Notes on a Nanobody Interface with a SunI-like PH Domain Protein

The target is the sublancin immunity protein SunI-like PH domain-containing protein from Bacillus.

Target sequence: MKIKFTNNEIILSHLFLRIALKKDDIIDVSIPEDYAPSNALLIGSYLKGKDTVMLHTKTQNYYFYIDGDARMFVKKVEDFLQGNL
Starting nanobody, numbered sequentially from its first residue: QVQLVESGGGLVQAGGSLRLSCAASGSTSSIVFMGWYRQAPGKQRDFLAVIHSNGRIIYADSVKGRFTISRDNAKNTAYLQMNSLKVEDTAVYYCAAATVSNREDLYWGQGTQVTVSS

In silico complex, binder last:
Amino acid sequence: MKIKFTNNEIILSHLFLRIALKKDDIIDVSIPEDYAPSNALLIGSYLKGKDTVMLHTKTQNYYFYIDGDARMFVKKVEDFLQGNL
Amino acid sequence: QVQLVESGGGLVQAGGSLRLSCAASGSTSSIVFMGWYRQAPGKQRDFLAVIHSNGRIIYADSVKGRFTISRDNAKNTAYLQMNSLKVEDTAVYYCAAATVSNREDLYWGQGTQVTVSS
């Protein structure tokens, strides 16, 4: 699972799958309390002992495991959405 | 827990305007965002607009320029101003909200019918 930030998009890549999400498509970012949120599509593989991050979008919600600090990743996304880097 | 009640729906002529209200009650201080969706018969529920607690606003392309979302924080109420209404805007309009403790799911109102006649 690879996550790339451009000027205008977050790009989620895993195997054959590539999802490009524009800032204007992303409503919210969070760390979900449930292991498998019912209204979200899992991107990438399970990582034992790691947290997930969920992106709430206009159409499809996505969640994925973060091999790192999920709270720092959420902050990075929040800054990106606000135009702060 | 949050409860949402929509109001302001009705019958309006094409080209007309309508303002919807969504009053939130319960644990309203924890609301992260409020938004509007609609569902026409036989279709999926479509995103229209959202207003985030940090002030960020997002619209669906299909309504950008015609619809305006706003929020009165003192009243815990979101509004949807709908201008230049078209027959294809006919739908049940739903208010939605997410809270800090339940961001992965939305609270939904019961909906208010909007019918646009030609």

Every structure and every outcome below is a model's computed view of the interface, not a laboratory measurement.

1. The first mutant carries L106Y, in CDR3, and is predicted to bind worse than the starting design, which stays the running best. L106 packs against the target's H56. With Y106 the model settles on no reliable placement, so there are no new contacts to read. Perhaps the larger, more polar tyrosine suits this spot less well than leucine.

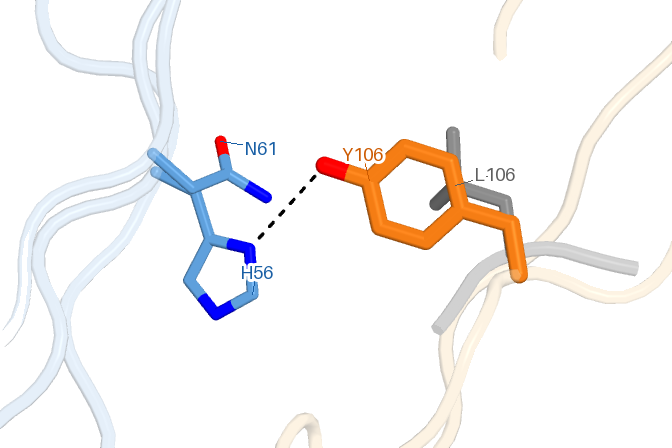
Close-up of L106Y, with the old side chain gray, the new one orange and the target's H56 and N61 blue. In every panel, a dashed line is a polar contact in that particular model; the discussion ignores those that don't recur across predictions.

2. Next comes E104T, also in CDR3. This mutant is computed to be favorable and becomes the running best. Both E104 and T104 pack on the target's P32 and M54, so the swap keeps its neighbors while shedding a negative charge that probably gains little from them. Elsewhere, the binder's R103 adds a salt bridge with the target's E78, while F33 loses its packing on H56.

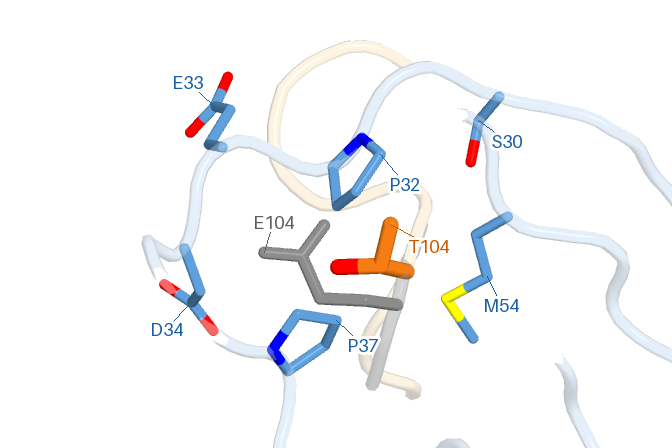
Close-up of E104T beside the target's P32, E33 and M54.

3. R56K/R103Y pairs a CDR2 swap with a CDR3 swap, and the mutant is predicted to bind far worse; the running best stands. R56 hydrogen-bonds through its side chain to the backbone of the target's I26 and I27 and packs on L81. R103 forms salt bridges with D28 and E78. The mutant's pose is too uncertain to compare. Tyrosine cannot replace arginine's positive charge, a likely part of the loss, but the pair leaves the two swaps unseparated.

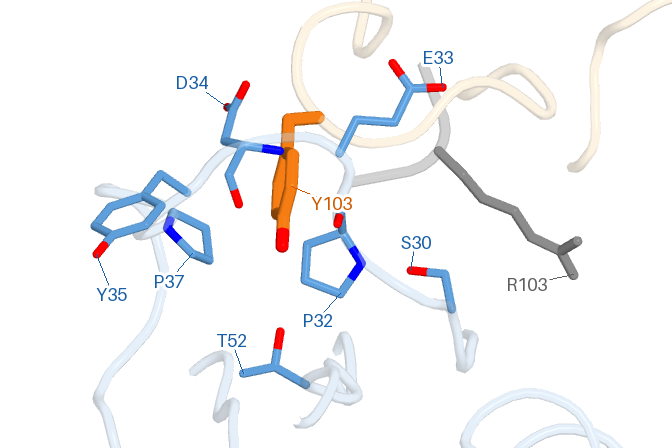
R103Y laid onto the earlier design's pose, near the target's S30, P32 and E33.

4. F33V, a single swap in CDR1, is computed to be strongly unfavorable, and the running best is unchanged. F33 packs on the target's I27 and D28; V33 has no dependable modelled position. Valine is smaller and lacks the aromatic ring, so it probably covers less of this surface.

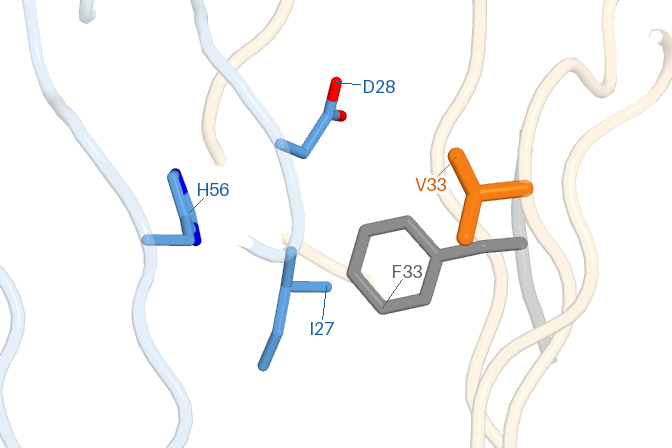
Close-up of F33V with the target's I27, D28 and H56.

5. H52G/T104S/L106Y changes one CDR2 residue and two in CDR3. It is predicted to bind far worse and is set aside. H52 hydrogen-bonds to the target's D28, T104 packs on P32 and M54, and L106 packs on H56. No trustworthy pose shows what replaces these contacts. Glycine has no side chain with which to keep the bond to D28, which may contribute, though L106Y already looked unfavorable alone.

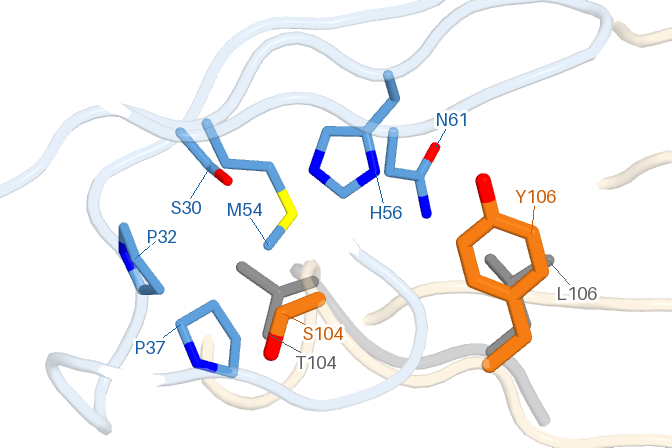
Close-up of T104S and L106Y around the target's P32, M54 and H56.

6. In H52Y/L106S, the same CDR2 histidine becomes tyrosine and the CDR3 leucine becomes serine. The mutant is computed to be far less favorable than the running best, which remains in place. At stake are H52's hydrogen bond to the target's D28 and L106's packing on H56, and neither new residue is placed with confidence. Serine is small and polar, a doubtful substitute for leucine's greasy bulk, but the two effects cannot be told apart.

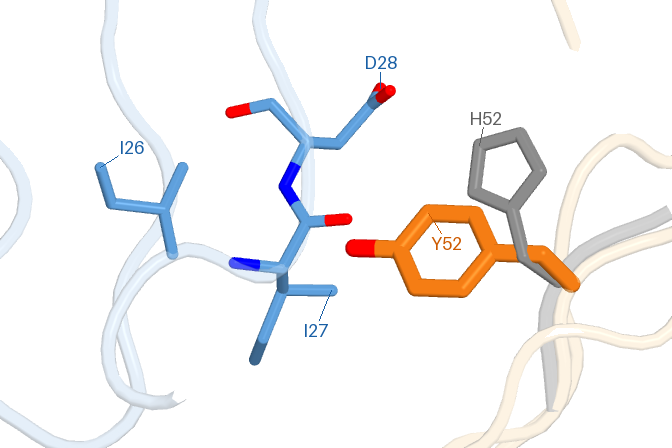
H52Y laid onto the earlier design's pose, near the target's I26, I27 and D28.

7. F33V returns, now joined by T104K. Again the prediction is much worse binding, and nothing is carried forward. F33 packs on the target's I27 and D28, T104 on P32 and M54; the mutant offers no firm pose for either replacement. Since F33V alone was just as heavily disfavored, this result says little about lysine at 104.

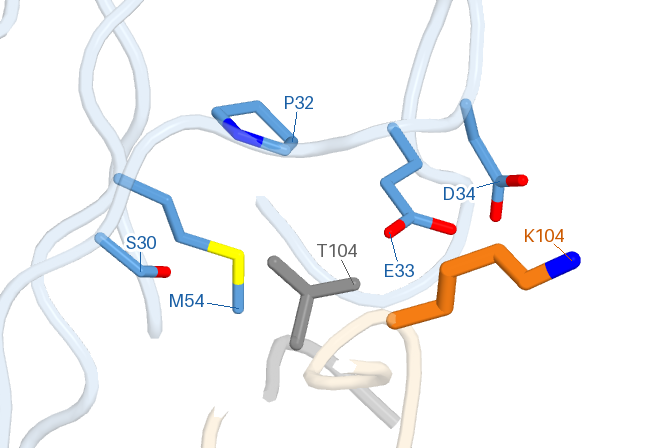
T104K laid onto the earlier design's pose, with the target's P32, E33 and M54.

8. F33L/H52G/D105Y touches all three CDRs. The mutant is computed to be strongly unfavorable, so the running best holds. F33 packs on the target's I27 and D28, and H52 hydrogen-bonds to D28, whereas D105 has no steady target contact to lose. The new side chains have no settled positions. Two swaps remove groups that meet D28, which may explain much of the drop, but tyrosine at 105 cannot be judged here.

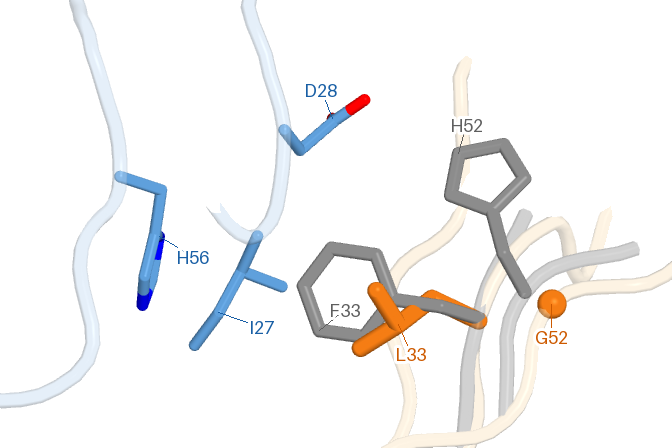
F33L and H52G laid onto the earlier design's pose, by the target's I27, D28 and H56.

9. R56M/I58T/T104I makes two swaps in CDR2 and one in CDR3, and it is predicted to bind far worse. The running best is kept. R56 reaches the backbone of the target's I26 and I27 and packs on L81; I58 packs on D24, I27 and K58; T104 packs on P32 and M54. None of the replacements is confidently placed. Methionine lacks arginine's charge and its hydrogen-bonding ability, one plausible cost among three untested ones.

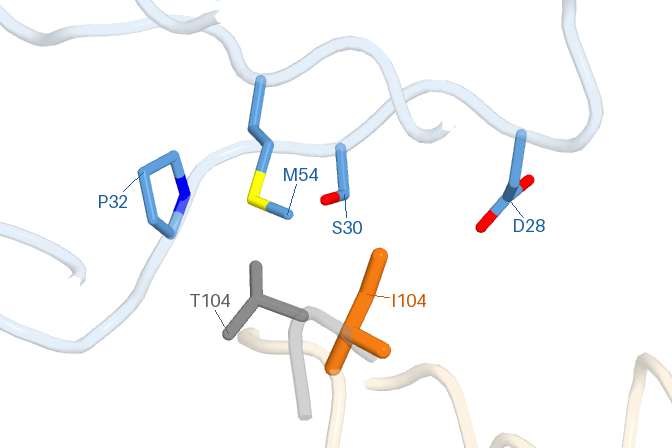
T104I laid onto the earlier design's pose, near the target's S30, P32 and M54.

10. V32T/T104L combines a CDR1 swap with one in CDR3. The result is computed to be far worse, and the running best does not move. V32 only grazes the target's D28, while T104 packs on P32 and M54. The mutant's pose is unreliable. Leucine might be expected to like a proline and a methionine, so the contacts do not explain the size of this loss.

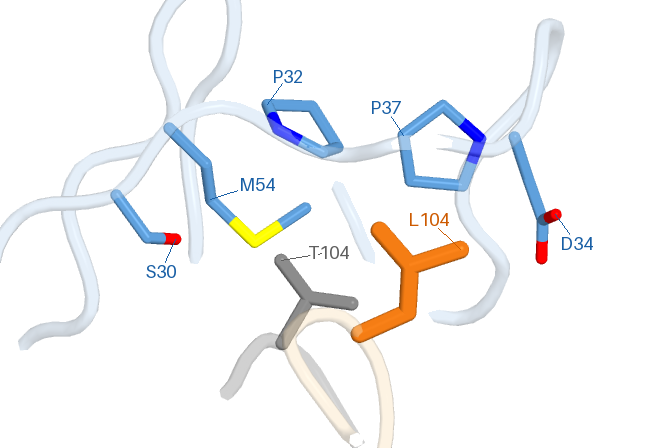
Close-up of T104L with the target's P32, D34 and M54.

11. T104S is tested alone, and its predicted binding is about the same as the running best's, which is retained. T104 packs on the target's P32 and M54; S104 keeps P32 but not M54. The two side chains are both small, uncharged and hydroxyl-bearing, which probably explains why the exchange costs so little.

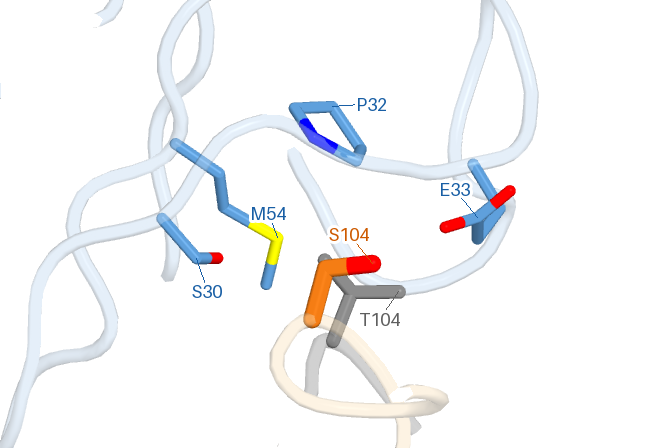
Close-up of T104S beside the target's P32, E33 and M54.

12. F33L/I58V trims one side chain in CDR1 and another in CDR2. This mutant is predicted to bind worse, and the running best stays. L33 keeps its packing on the target's D28 but loses I27; V58 keeps I27 but loses D24 and K58. H52 trades its hydrogen bond to D28 for one to the backbone of I27 and packs on D28, while L106 lets go of H56. Smaller side chains probably cover less surface, though neither swap can be blamed by itself.

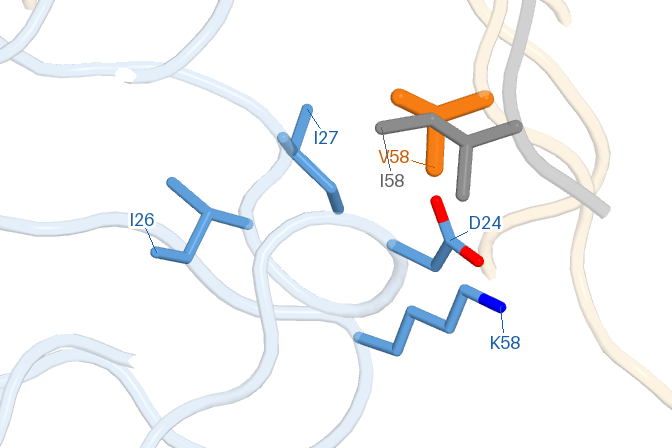
Close-up of I58V with the target's D24, I27 and K58.

13. F33K/R56Y/T104Y places new residues in each CDR. It is computed to be strongly unfavorable and goes no further. The running best has F33 on the target's I27 and D28, R56 on L81 and the backbone of I26 and I27, and T104 on P32 and M54. No clear pose emerges for the mutant. Lysine gives up the aromatic ring at 33 and tyrosine the positive charge at 56; either could hurt, and the trio cannot say which does.

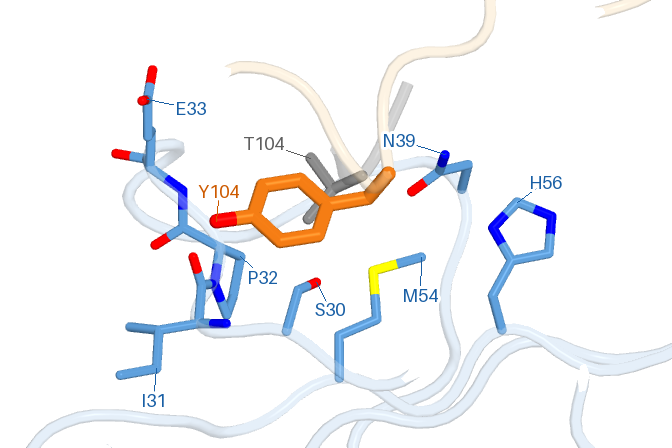
T104Y laid onto the earlier design's pose, near the target's P32, N39 and M54.

14. F33P/N54D/T104S swaps one residue in each CDR, and the mutant is predicted to bind much worse than the running best, which persists. F33 packs on the target's I27 and D28, N54 makes only slight contact with Q82, and T104 packs on P32 and M54. The new arrangement is not resolved. T104S was neutral alone, so suspicion falls on the other two, perhaps on proline, which has no aromatic ring.

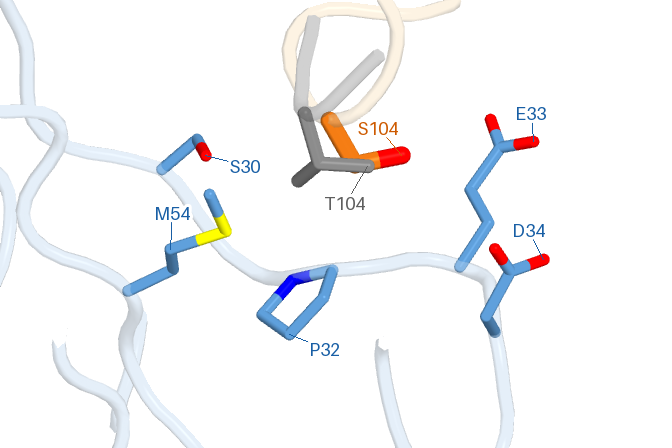
T104S laid onto the earlier design's pose, by the target's P32, E33 and M54.

15. F33L now stands alone. It is computed to be far less favorable, leaving the running best as it was. F33 packs on the target's I27 and D28, and L33 holds only D28. Leucine is greasy but not aromatic, so the ring itself may matter. Oddly, the same swap fared less badly alongside I58V, and the contacts do not explain why.

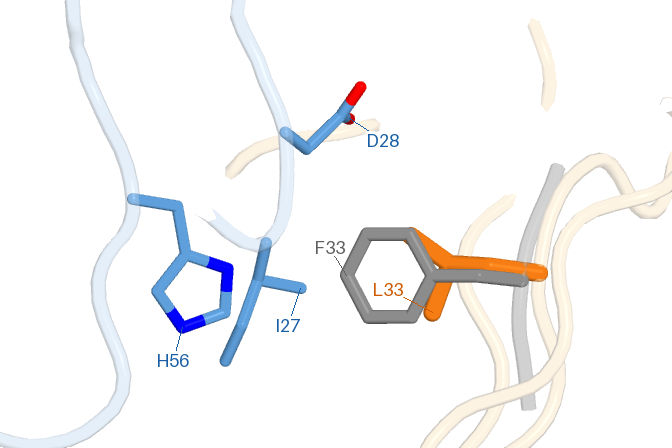
Close-up of F33L with the target's I27, D28 and H56.

16. S101N/L106N puts two asparagines into CDR3. The mutant is predicted to bind worse and is not adopted. Residue 101 touches the target's E33 only lightly before and after. L106 packs on H56, but N106 merely skims it, and R103 loses its salt bridge with E78. Asparagine's polarity probably suits the packing role at 106 poorly, although the swaps were not separated.

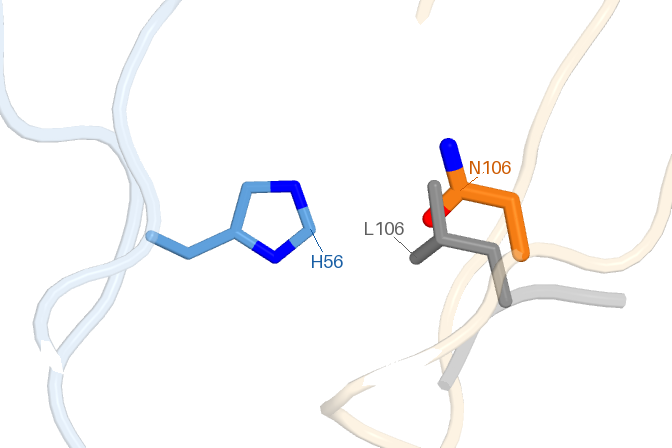
Close-up of L106N with the target's H56.

17. H52T isolates the CDR2 histidine position, and it is computed to be strongly unfavorable. The running best remains. H52 hydrogen-bonds to the target's D28; T52 has no confidently modelled contact. Threonine can also hydrogen-bond, but it is smaller and lacks the ring, so it may not replace histidine here.

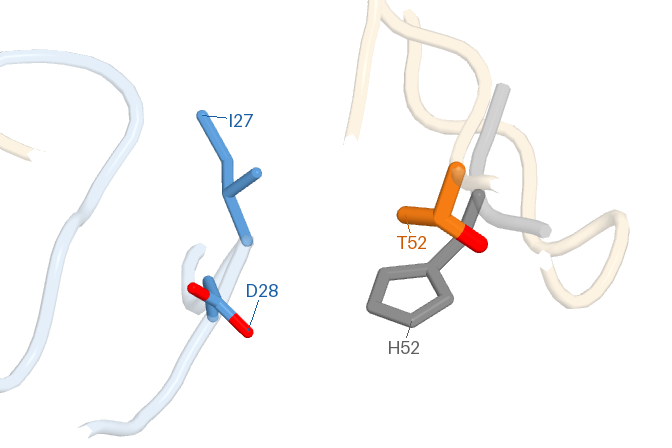
Close-up of H52T with the target's I27 and D28.

18. I58L/N102R joins a CDR2 swap to a CDR3 swap. It is predicted to bind better and becomes the running best. L58 keeps the packing on the target's D24 and I27 but gives up K58. R102 lightly touches E33, where N102 had no steady contact, and R103 no longer packs on D28. Opposite charges at R102 and E33 may help, but the gain belongs to the pair.

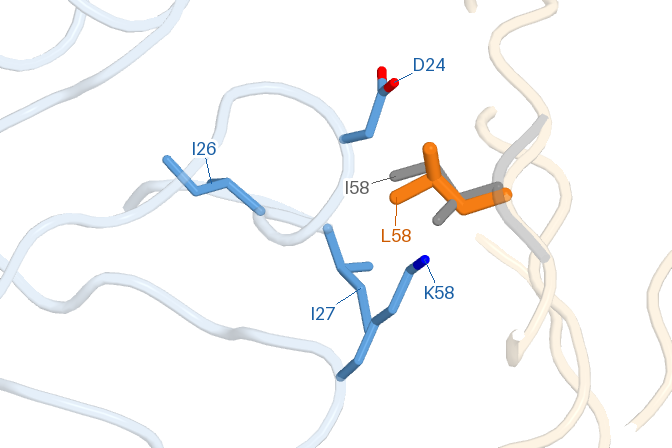
Close-up of I58L with the target's D24, I27 and K58.

19. F33W/T104S/D105E changes CDR1 and two neighbors in CDR3. The mutant is computed to be favorable and replaces the running best. W33 keeps F33's packing on the target's I27 and D28 and adds a hydrogen bond to D28. S104 leaves M54 and the backbone bond to N39, keeps P32, and hydrogen-bonds to E33 through both its backbone and its side chain. E105 also bonds to E33 through its backbone, where D105 only brushed N39. H52 moves its hydrogen bond from D28 to the backbone of I27. Tryptophan's large aromatic surface plausibly helps, but the three swaps share the credit.

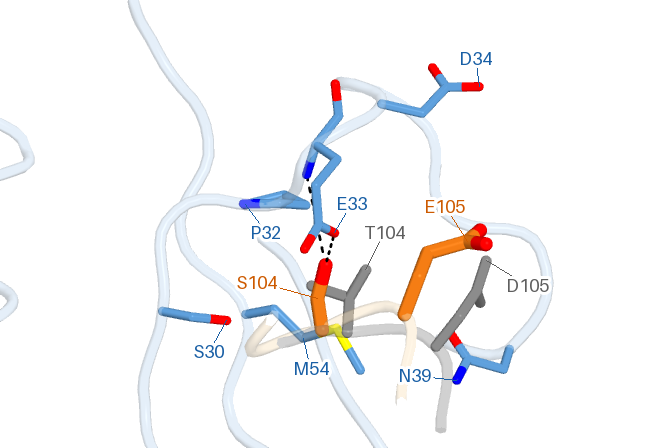
Close-up of T104S and D105E beside the target's P32, E33 and N39.

This last mutant is the overall best, predicted to bind far better than the starting design. It differs by F33W, I58L, N102R, E104S and D105E.

Final nanobody: QVQLVESGGGLVQAGGSLRLSCAASGSTSSIVWMGWYRQAPGKQRDFLAVIHSNGRILYADSVKGRFTISRDNAKNTAYLQMNSLKVEDTAVYYCAAATVSRRSELYWGQGTQVTVSS

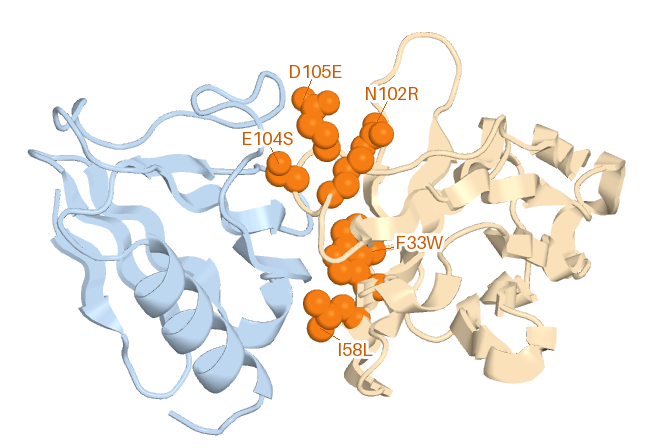
The whole final complex, target pale blue and binder pale orange, with the side chains that differ from the start as orange spheres.

What does this target want from a binder? At position 33, the predictions favor a large aromatic side chain over I27 and D28: valine and leucine each lose heavily alone, while tryptophan appears in a favorable trio. Position 52 favors histidine, which can bond to D28 or the backbone of I27; threonine alone fails, and glycine and tyrosine fail in company.

Position 58 favors a greasy side chain against D24 and I27. Leucine belongs to a favorable pair, while valine and threonine appear only in losing combinations. Arginines at 56 and 103 look worth keeping, for the backbone of I26 and I27 and for the acidic D28 and E78, though their replacements were never tested alone.

Position 104 favors a small, uncharged hydroxyl side chain near P32 and E33. Larger residues there failed only alongside other swaps, so caution about them is provisional. At 106, leucine against H56 is preferred: tyrosine loses alone, and serine and asparagine lose in combination. Arginine at 102 and glutamate at 105 sit in favorable mutants, but their separate worth is unknown. In short, the predictions favor keeping the aromatic, greasy and positively charged anchors, and avoiding swaps that shrink 33 or replace the histidine at 52.